User: The target is the DUF7344 domain-containing protein from Halobiforma.

Target sequence: MPAPLERGYSNSLDESFRLLANYRRRCVLHCLRKNHSLTVSETARQIAAWERDCPLEDISGEAIRQITTNLYHTHLPKLENANLVEFDPSSKRIIACELPSFIATALELCAWEDYGDNSHRN

Starting binder: SLKEKAYKLIDDFAKVDPEAGDEFREALDKDESYKEIREKVKESGYHSPAYKILLKVMKAVFKN

Modelled complex:
């Protein structure tokens, strides 16, 4: 007697699209596609640079701390629970996991808008 | 191509929200501008919170 298949592909897929809807979560994954691992603070600096469209060296420590707190409290738990990243608390590094192909495709397509040159806006 | 990749992503999204997926596919088929697509999606009512990612994809495709 077969039970209905109620937990299907669409629930996991919906969760993935909801995770990708947030800019900073996409930015974490963008960073990890470029480097297998980064510290939380290195990641926060890169996010700040992209948000402000300015060089990394111009990012203040306060901006890094603010985004670091946001990553620790909100985004890293969600990404880790979804097995998209691993967090090593001893080294404070975020480590890339293998991404499902549709997530990798979505990140590739969004990269230009997320951190590419938008000459019309500048 | 970016368009081929966009169609594949839209197919996956359509499994979550078929109505929005059909609208994004139609927009790609008709080569509609990003602005037209954004207005069409807004007029169709509520869609999954995830549709934001598809709007960004469409914007990227239509920038060439």
């Amino acid at each position: 007697m077969p039970a209905p298949l109620e937990r299907g592909y669409s629930n996991s897929l919906d969760e993935s699209f909801r995770l990708l809807a947030n800019y900073r979560r996409r930015c974490v994954l963008h960073c990890l596609r470029k480097n297998h691992s980064l510290t939380v603070s290195e990641t926060a600096r890169q996010i700040a640079a992209w948000e402000r469209d300015c060089p990394l060296e111009d990012i203040s420590g306060e901006a890094i701390r603010q985004i670091t707190t946001n990553l620790y409290h909100t985004h890293l738990p969600k990404l880790e629970n979804a097995n998209l990243v691993e967090f090593d608390p001893s080294s404070k590094r975020i480590i890339a996991c293998e991404l499902p192909s549709f997530i990798a495709t979505a990140l590739e397509l969004c990269a230009w808008e997320d951190y590419g040159d938008n000459s019309h806006r500048n | 191509s970016l368009k081929e990749k966009a169609y594949k992503l839209i197919d996956d999204f359509a499994k979550v929200d078929p109505e929005a997926g059909d609208e994004f596919r139609e927009a790609l088929d008709k080569d509609e501008s990003y602005k037209e697509i954004r207005e069409k999606v807004k007029e169709s009512g509520y869609h999954s919170p995830a549709y934001k990612i598809l709007l960004k994809v469409m914007k990227a495709v239509f920038k060439n």

Expert: All structures and effects on binding here are computed by a model, not measured.

User: What do Leu2Arg and Leu54Met do to the binder?

Expert: Together, their predicted effect is positive. In helix 1, Arg2 keeps leucine's packing against target Leu109 and adds a hydrogen bond to its backbone. In helix 4, Met54 grazes target Phe17, where Leu54 had no steady contact. Either could help, and the pair becomes the baseline.

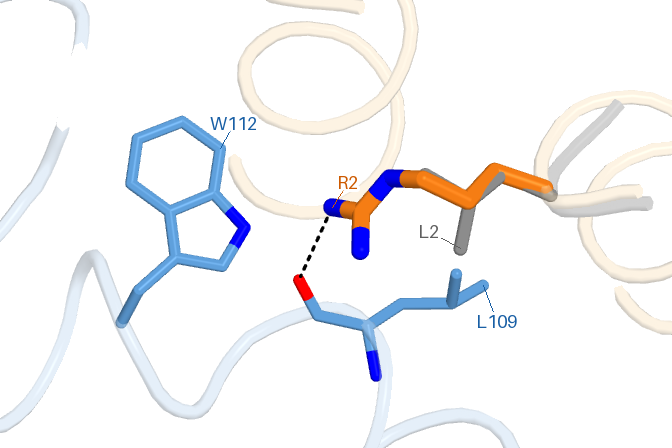
Leu2Arg near target Leu109 and Trp112, with the old side chain gray, the new one orange and target residues blue. Here and below, any dashes link polar atoms that lie close in one sampled model; only those that persist from model to model count as bonds in the text.

User: What about Arg2Leu with Ile53Glu?

Expert: This mutant is predicted to bind far worse, with no reliable placement on the target. Leucine cannot make Arg2's hydrogen bond, and Glu53 puts a charge where isoleucine lay against target Phe17, Leu20 and Arg26. Since the starting design docks with Leu2, glutamate is the likelier culprit.

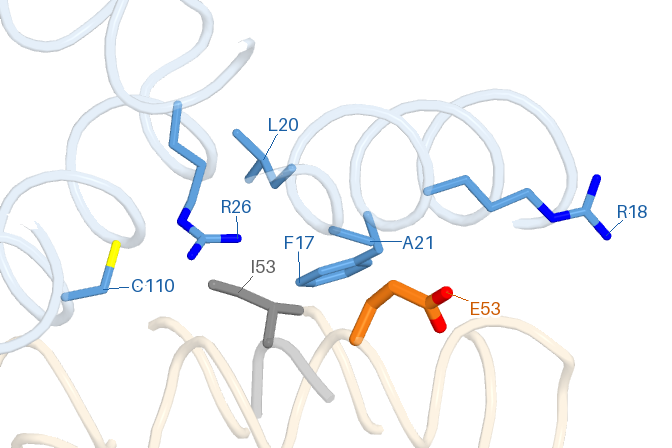
Ile53Glu near target Phe17, Leu20 and Arg26.

User: And Leu9Lys, Val16Trp, Ala60Arg and Lys63Gly?

Expert: The predicted effect is strongly negative, and the model cannot settle on a complex. Leu9 normally nestles against target Phe17, Phe102 and Ala106, a greasy patch ill suited to lysine. Tryptophan may crowd Val16's place by target Leu13, Asp14 and Phe17. Ala60 and Lys63 had little or no contact, but no mutation can be singled out.

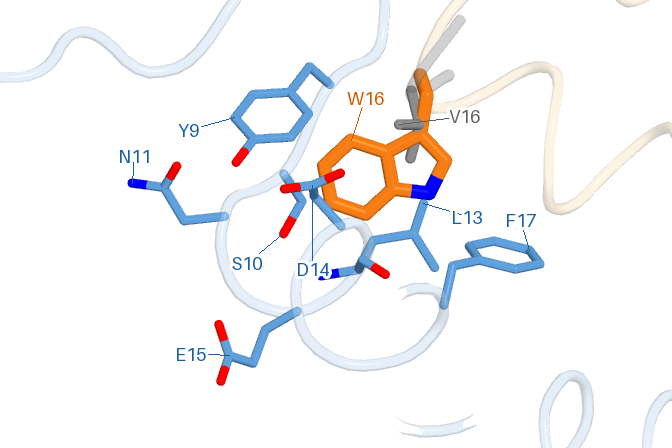
Val16Trp, overlaid on the baseline pose, near target Leu13, Asp14 and Phe17.

User: How does Lys5Trp with Leu9Phe fare?

Expert: By the model, it is much less likely to bind, and its position is uncertain. Tryptophan cannot keep Lys5's salt bridge to target Glu108, and both rings may be too bulky for the space along target Phe102 to Leu109.

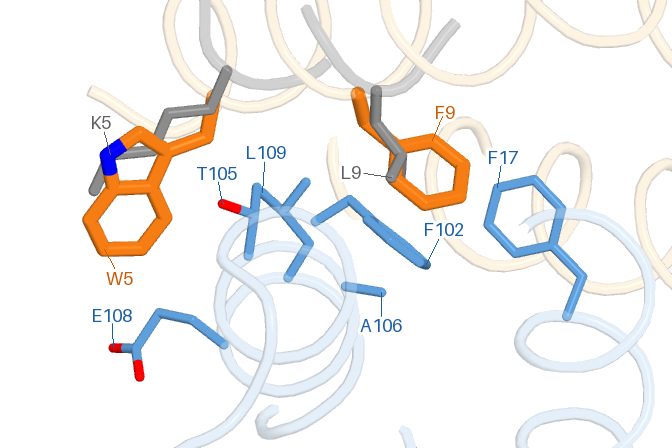
Leu9Phe and Lys5Trp near target Phe17, Phe102, Glu108 and Leu109.

User: What does Arg2Glu do alone?

Expert: It is predicted to bind worse. Glu2 still rests on target Leu109, but the backbone hydrogen bond disappears. Arginine can donate to a carbonyl and glutamate cannot, and negative charge may also suit this acidic stretch of the target poorly.

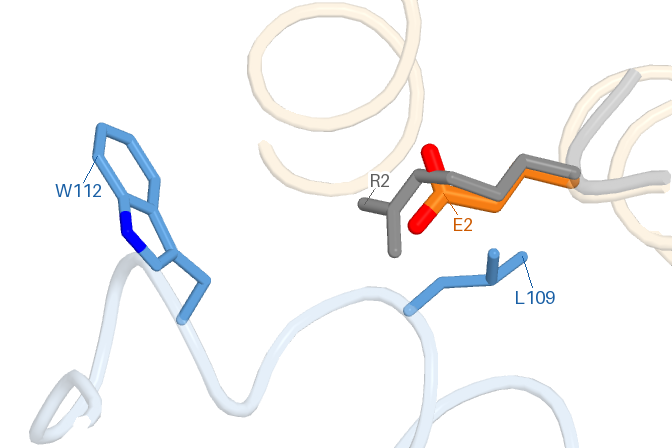
Arg2Glu near target Leu109 and Trp112.

User: Suppose the mutations are Lys15Ser and Ala60Met.

Expert: The predicted effect is sharply negative, leaving no credible docked arrangement. Lys15 leaned on target Leu13, which serine may be too short to reach, and Ala60 only brushed target Leu109. These modest contacts don't explain so large a drop.

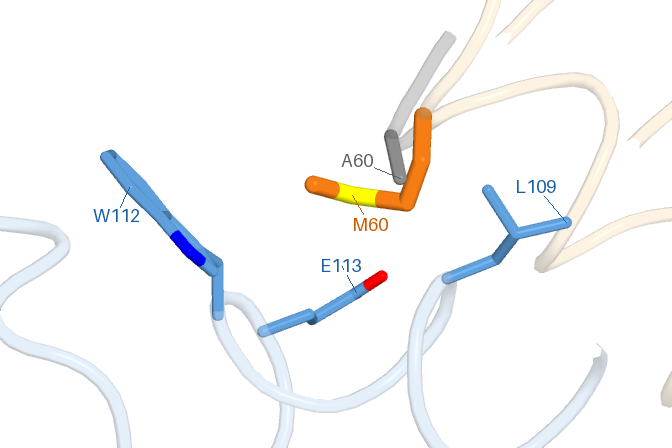
Ala60Met near target Leu109, Trp112 and Glu113.

User: What happens with Ala50Pro and Ile53Leu?

Expert: The binder is predicted to bind far better, so both mutations join the baseline. Ala50 hardly reached target Phe17, whereas Pro50 sits against Phe17 and Arg18. Leu53 keeps target Phe17 and Leu20 and trades Arg26 for Ala21, while binder Lys63 gains a salt bridge to target Glu113. A snugger nonpolar fit around Phe17 is a plausible reason.

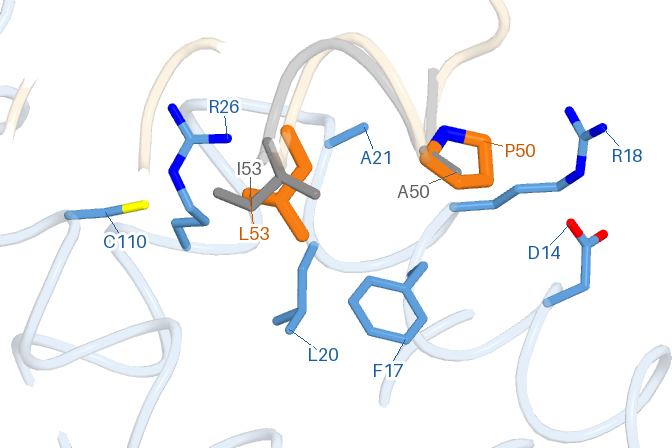
Ile53Leu and Ala50Pro near target Phe17, Arg18, Leu20 and Ala21.

User: And Leu9Ile with Pro50Leu?

Expert: The model makes this mutant less likely to bind. Both residues keep their partners, with Ile9 adding target Thr105 and Leu50 adding target Asp14. However, binder Leu53 loses target Ala21, and Lys63 loses its salt bridge. The new shapes may nudge helix 4 out of place.

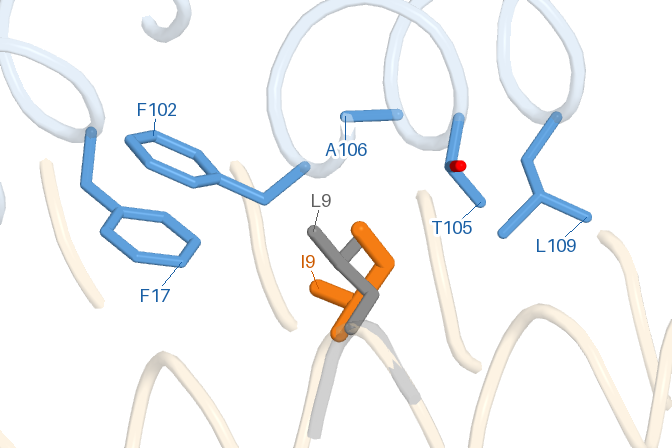
Leu9Ile near target Phe17, Phe102, Thr105 and Ala106.

User: How about Ala6Ser and Phe13Tyr?

Expert: Their predicted effect is heavily negative, and no trustworthy complex emerges. Ala6 skimmed target Leu109, and Phe13 pressed on target Phe17. Each mutation adds a hydroxyl, which may be costly to bury without a hydrogen-bond partner.

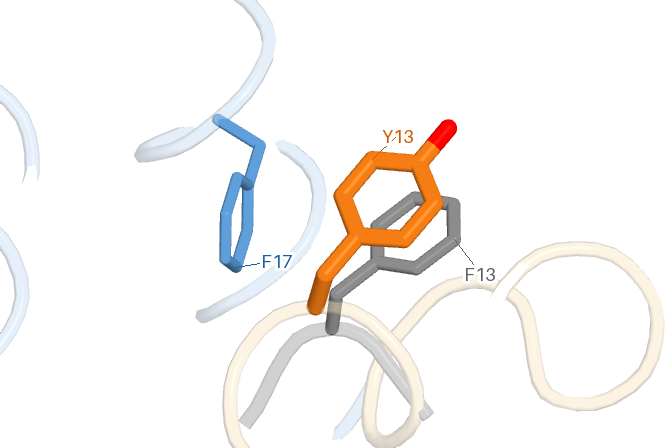
Phe13Tyr, overlaid on the baseline pose, beside target Phe17.

User: What about Ala6Met?

Expert: This mutant is predicted to bind worse. Met6 makes fuller contact with target Leu109 than alanine did, but binder Pro49 comes off target Arg18, and Leu53 off target Phe17. The extra bulk may shift the binder, spoiling packing elsewhere.

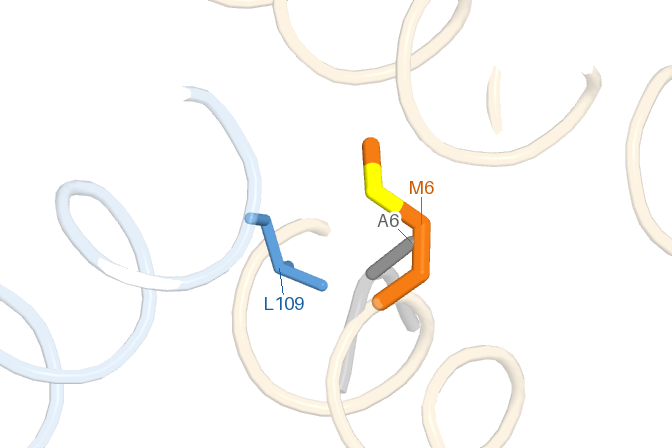
Ala6Met beside target Leu109.

User: What does Asp12Val do?

Expert: It makes the binder more likely to bind, by the model, and is carried forward. Asp12, in helix 1, held a charge against the ring of target Phe17. Valine keeps that contact and adds target Leu13 and Phe102, so a small hydrophobic side chain appears to suit this oily surface.

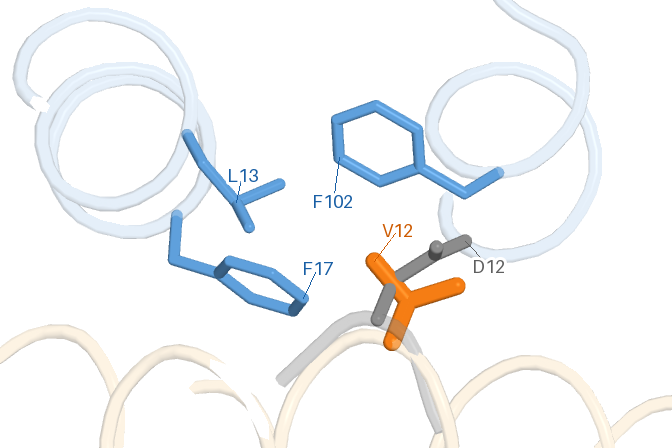
Asp12Val near target Leu13, Phe17 and Phe102.

User: And Leu9Thr with Val61Ile?

Expert: The pair is predicted to bind much worse, without a dependable pose. Val61 only grazed target Leu109, while Leu9 covered target Phe17, Phe102 and Ala106. Shorter, polar threonine probably fills that patch poorly, though it is not tested alone.

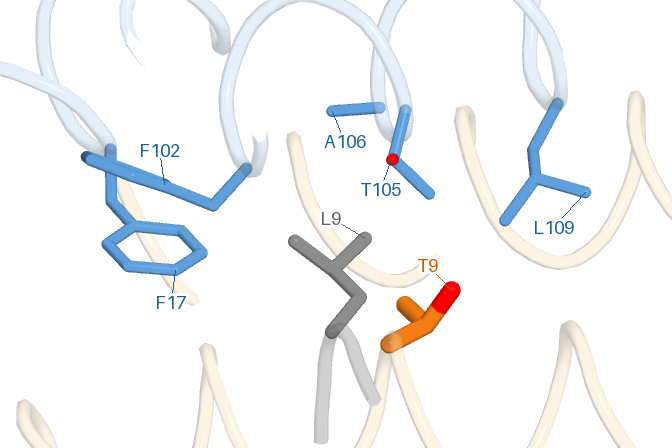
Leu9Thr, overlaid on the baseline pose, near target Phe17, Phe102 and Ala106.

User: What follows from Val16Ile, Pro49Ala, Ala60Leu and Val61Phe?

Expert: The predicted effect is strongly negative. Ile16 and Ala49 keep the old partners, and Leu60 presses more fully on target Leu109 and Glu113. Yet Phe61 has no steady contact, binder Val57 leaves target Leu109, and Lys59 gives up its packing and salt bridge with target Glu113, which pairs with Lys56 instead. Added bulk may displace the end of helix 4.

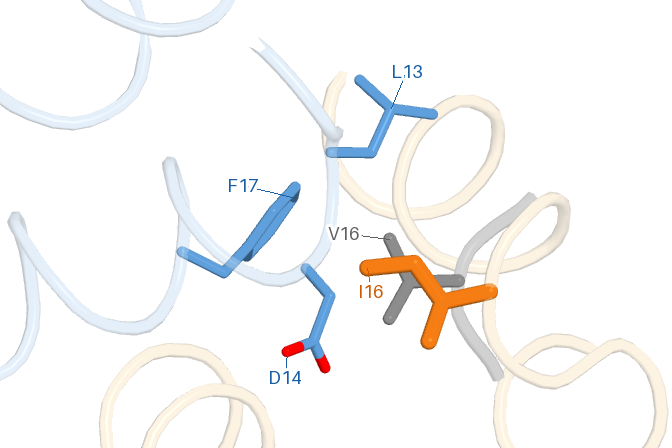
Val16Ile near target Leu13, Asp14 and Phe17.

User: How about Lys5Met, Lys56Leu, Ala60Ser and Phe62Val?

Expert: This mutant is predicted to bind better and becomes the baseline. Met5 keeps the packing on target Thr105, Glu108 and Leu109, without the salt bridge. Leu56 lies against target Cys110 and Glu113, giving up a salt bridge to Asp114 but removing a positive charge beside Arg26. Ser60 hydrogen-bonds to the backbone of target Leu109, and Arg2 regains its own bond there, which had lapsed. Loop position 62 has no steady contact either way. The credit cannot be divided among the four.

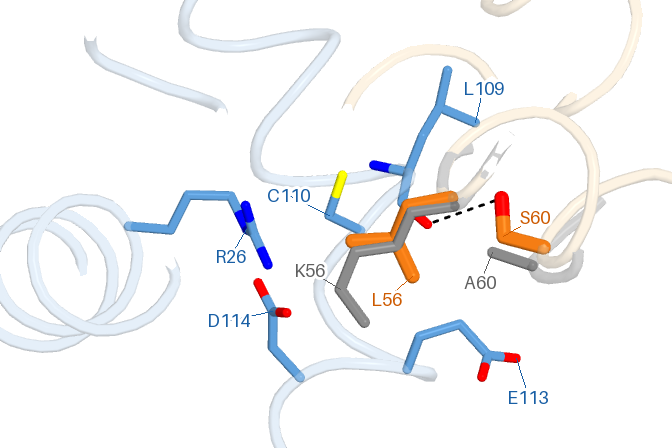
Lys56Leu and Ala60Ser near target Arg26, Leu109, Cys110 and Glu113.

User: And Arg2Glu, Val12Tyr, Phe13Met and Leu53Arg?

Expert: By the model, this mutant is far less likely to bind, and it finds no convincing placement. Arg2Glu was already unfavorable alone. The others all replace residues lying on target Phe17, bringing bulk at 12, a flexible chain for the ring at 13 and a charge at 53. Any of these might contribute.

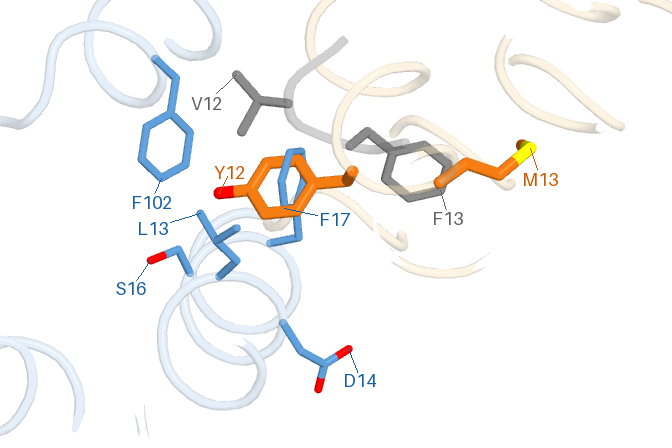
Val12Tyr and Phe13Met, overlaid on the baseline pose, near target Leu13, Phe17 and Phe102.

User: What does Pro50Ser do?

Expert: The predicted effect is about neutral, so Pro50 stays. Serine gives up the packing on target Phe17 and Arg18 but hydrogen-bonds to the side chain and backbone of target Asp14. The two kinds of contact seem to offset each other.

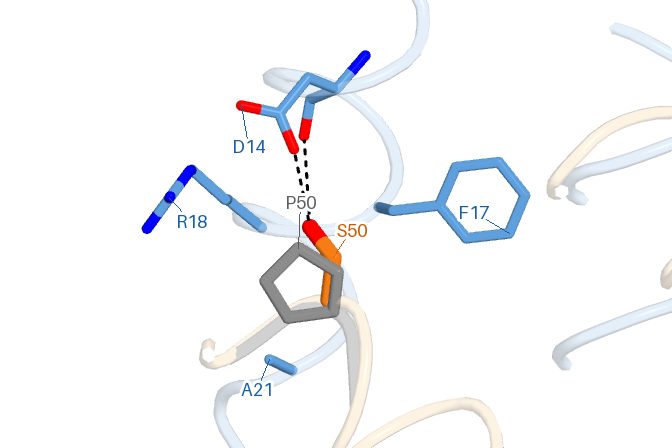
Pro50Ser near target Asp14, Phe17 and Arg18.

User: What about Pro18Ala with Lys63Pro?

Expert: This mutant is predicted to bind far worse, with no well-defined complex. Neither Pro18 in helix 2 nor Lys63 in the terminal loop steadily touches the target in the baseline, so contacts offer no explanation. Removing one proline and adding another might alter the binder's own shape.

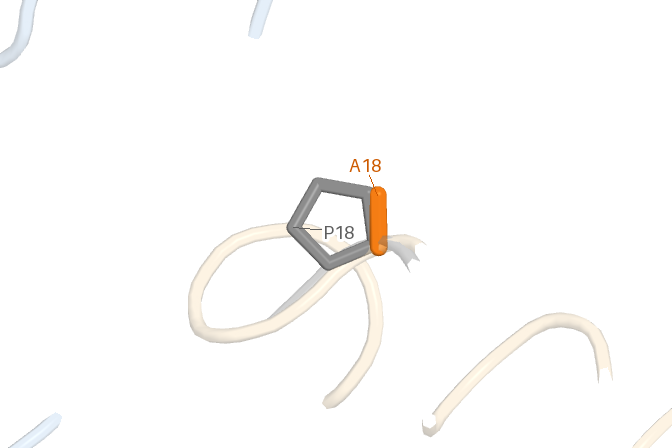
Pro18Ala, overlaid on the baseline pose, with no target residue close enough to show.

User: Which design is best overall, and what does this target want?

Expert: The best carries Leu2Arg, Lys5Met, Asp12Val, Ala50Pro, Ile53Leu, Leu54Met, Lys56Leu, Ala60Ser and Phe62Val. It is predicted to bind far better than the start, and the model is confident of its interface.

Final binder: SRKEMAYKLIDVFAKVDPEAGDEFREALDKDESYKEIREKVKESGYHSPPYKLMLLVMKSVVKN

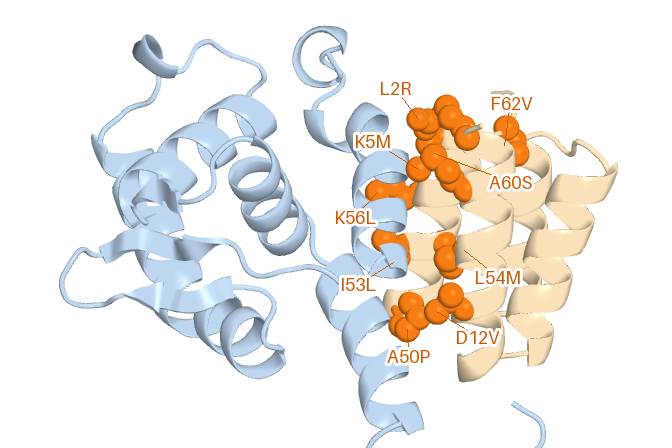
The final complex, with the target pale blue, the binder pale orange and side chains that differ from the start as orange spheres.

The predictions favor a close hydrophobic fit around target Phe17, supplied by binder Leu9, Val12, Phe13 and Val16 in helix 1, and Pro50, Leu53 and Met54 in helix 4. Position 50 also accepts serine, which bonds to target Asp14. Around target Leu109, they favor nonpolar packing from Met5, Leu56 and Val57, with Arg2 and Ser60 bonding to the target backbone and Lys59 pairing with target Glu113.

They disfavor glutamate at binder position 2, methionine at 6 and aspartate at 12. Less certainly, because these mutations come only in combinations, they argue against replacing Leu9 or Phe13, putting a charge at 53, or placing large side chains at 60 and 61. An added contact appears to pay only when the rest of the interface stays seated.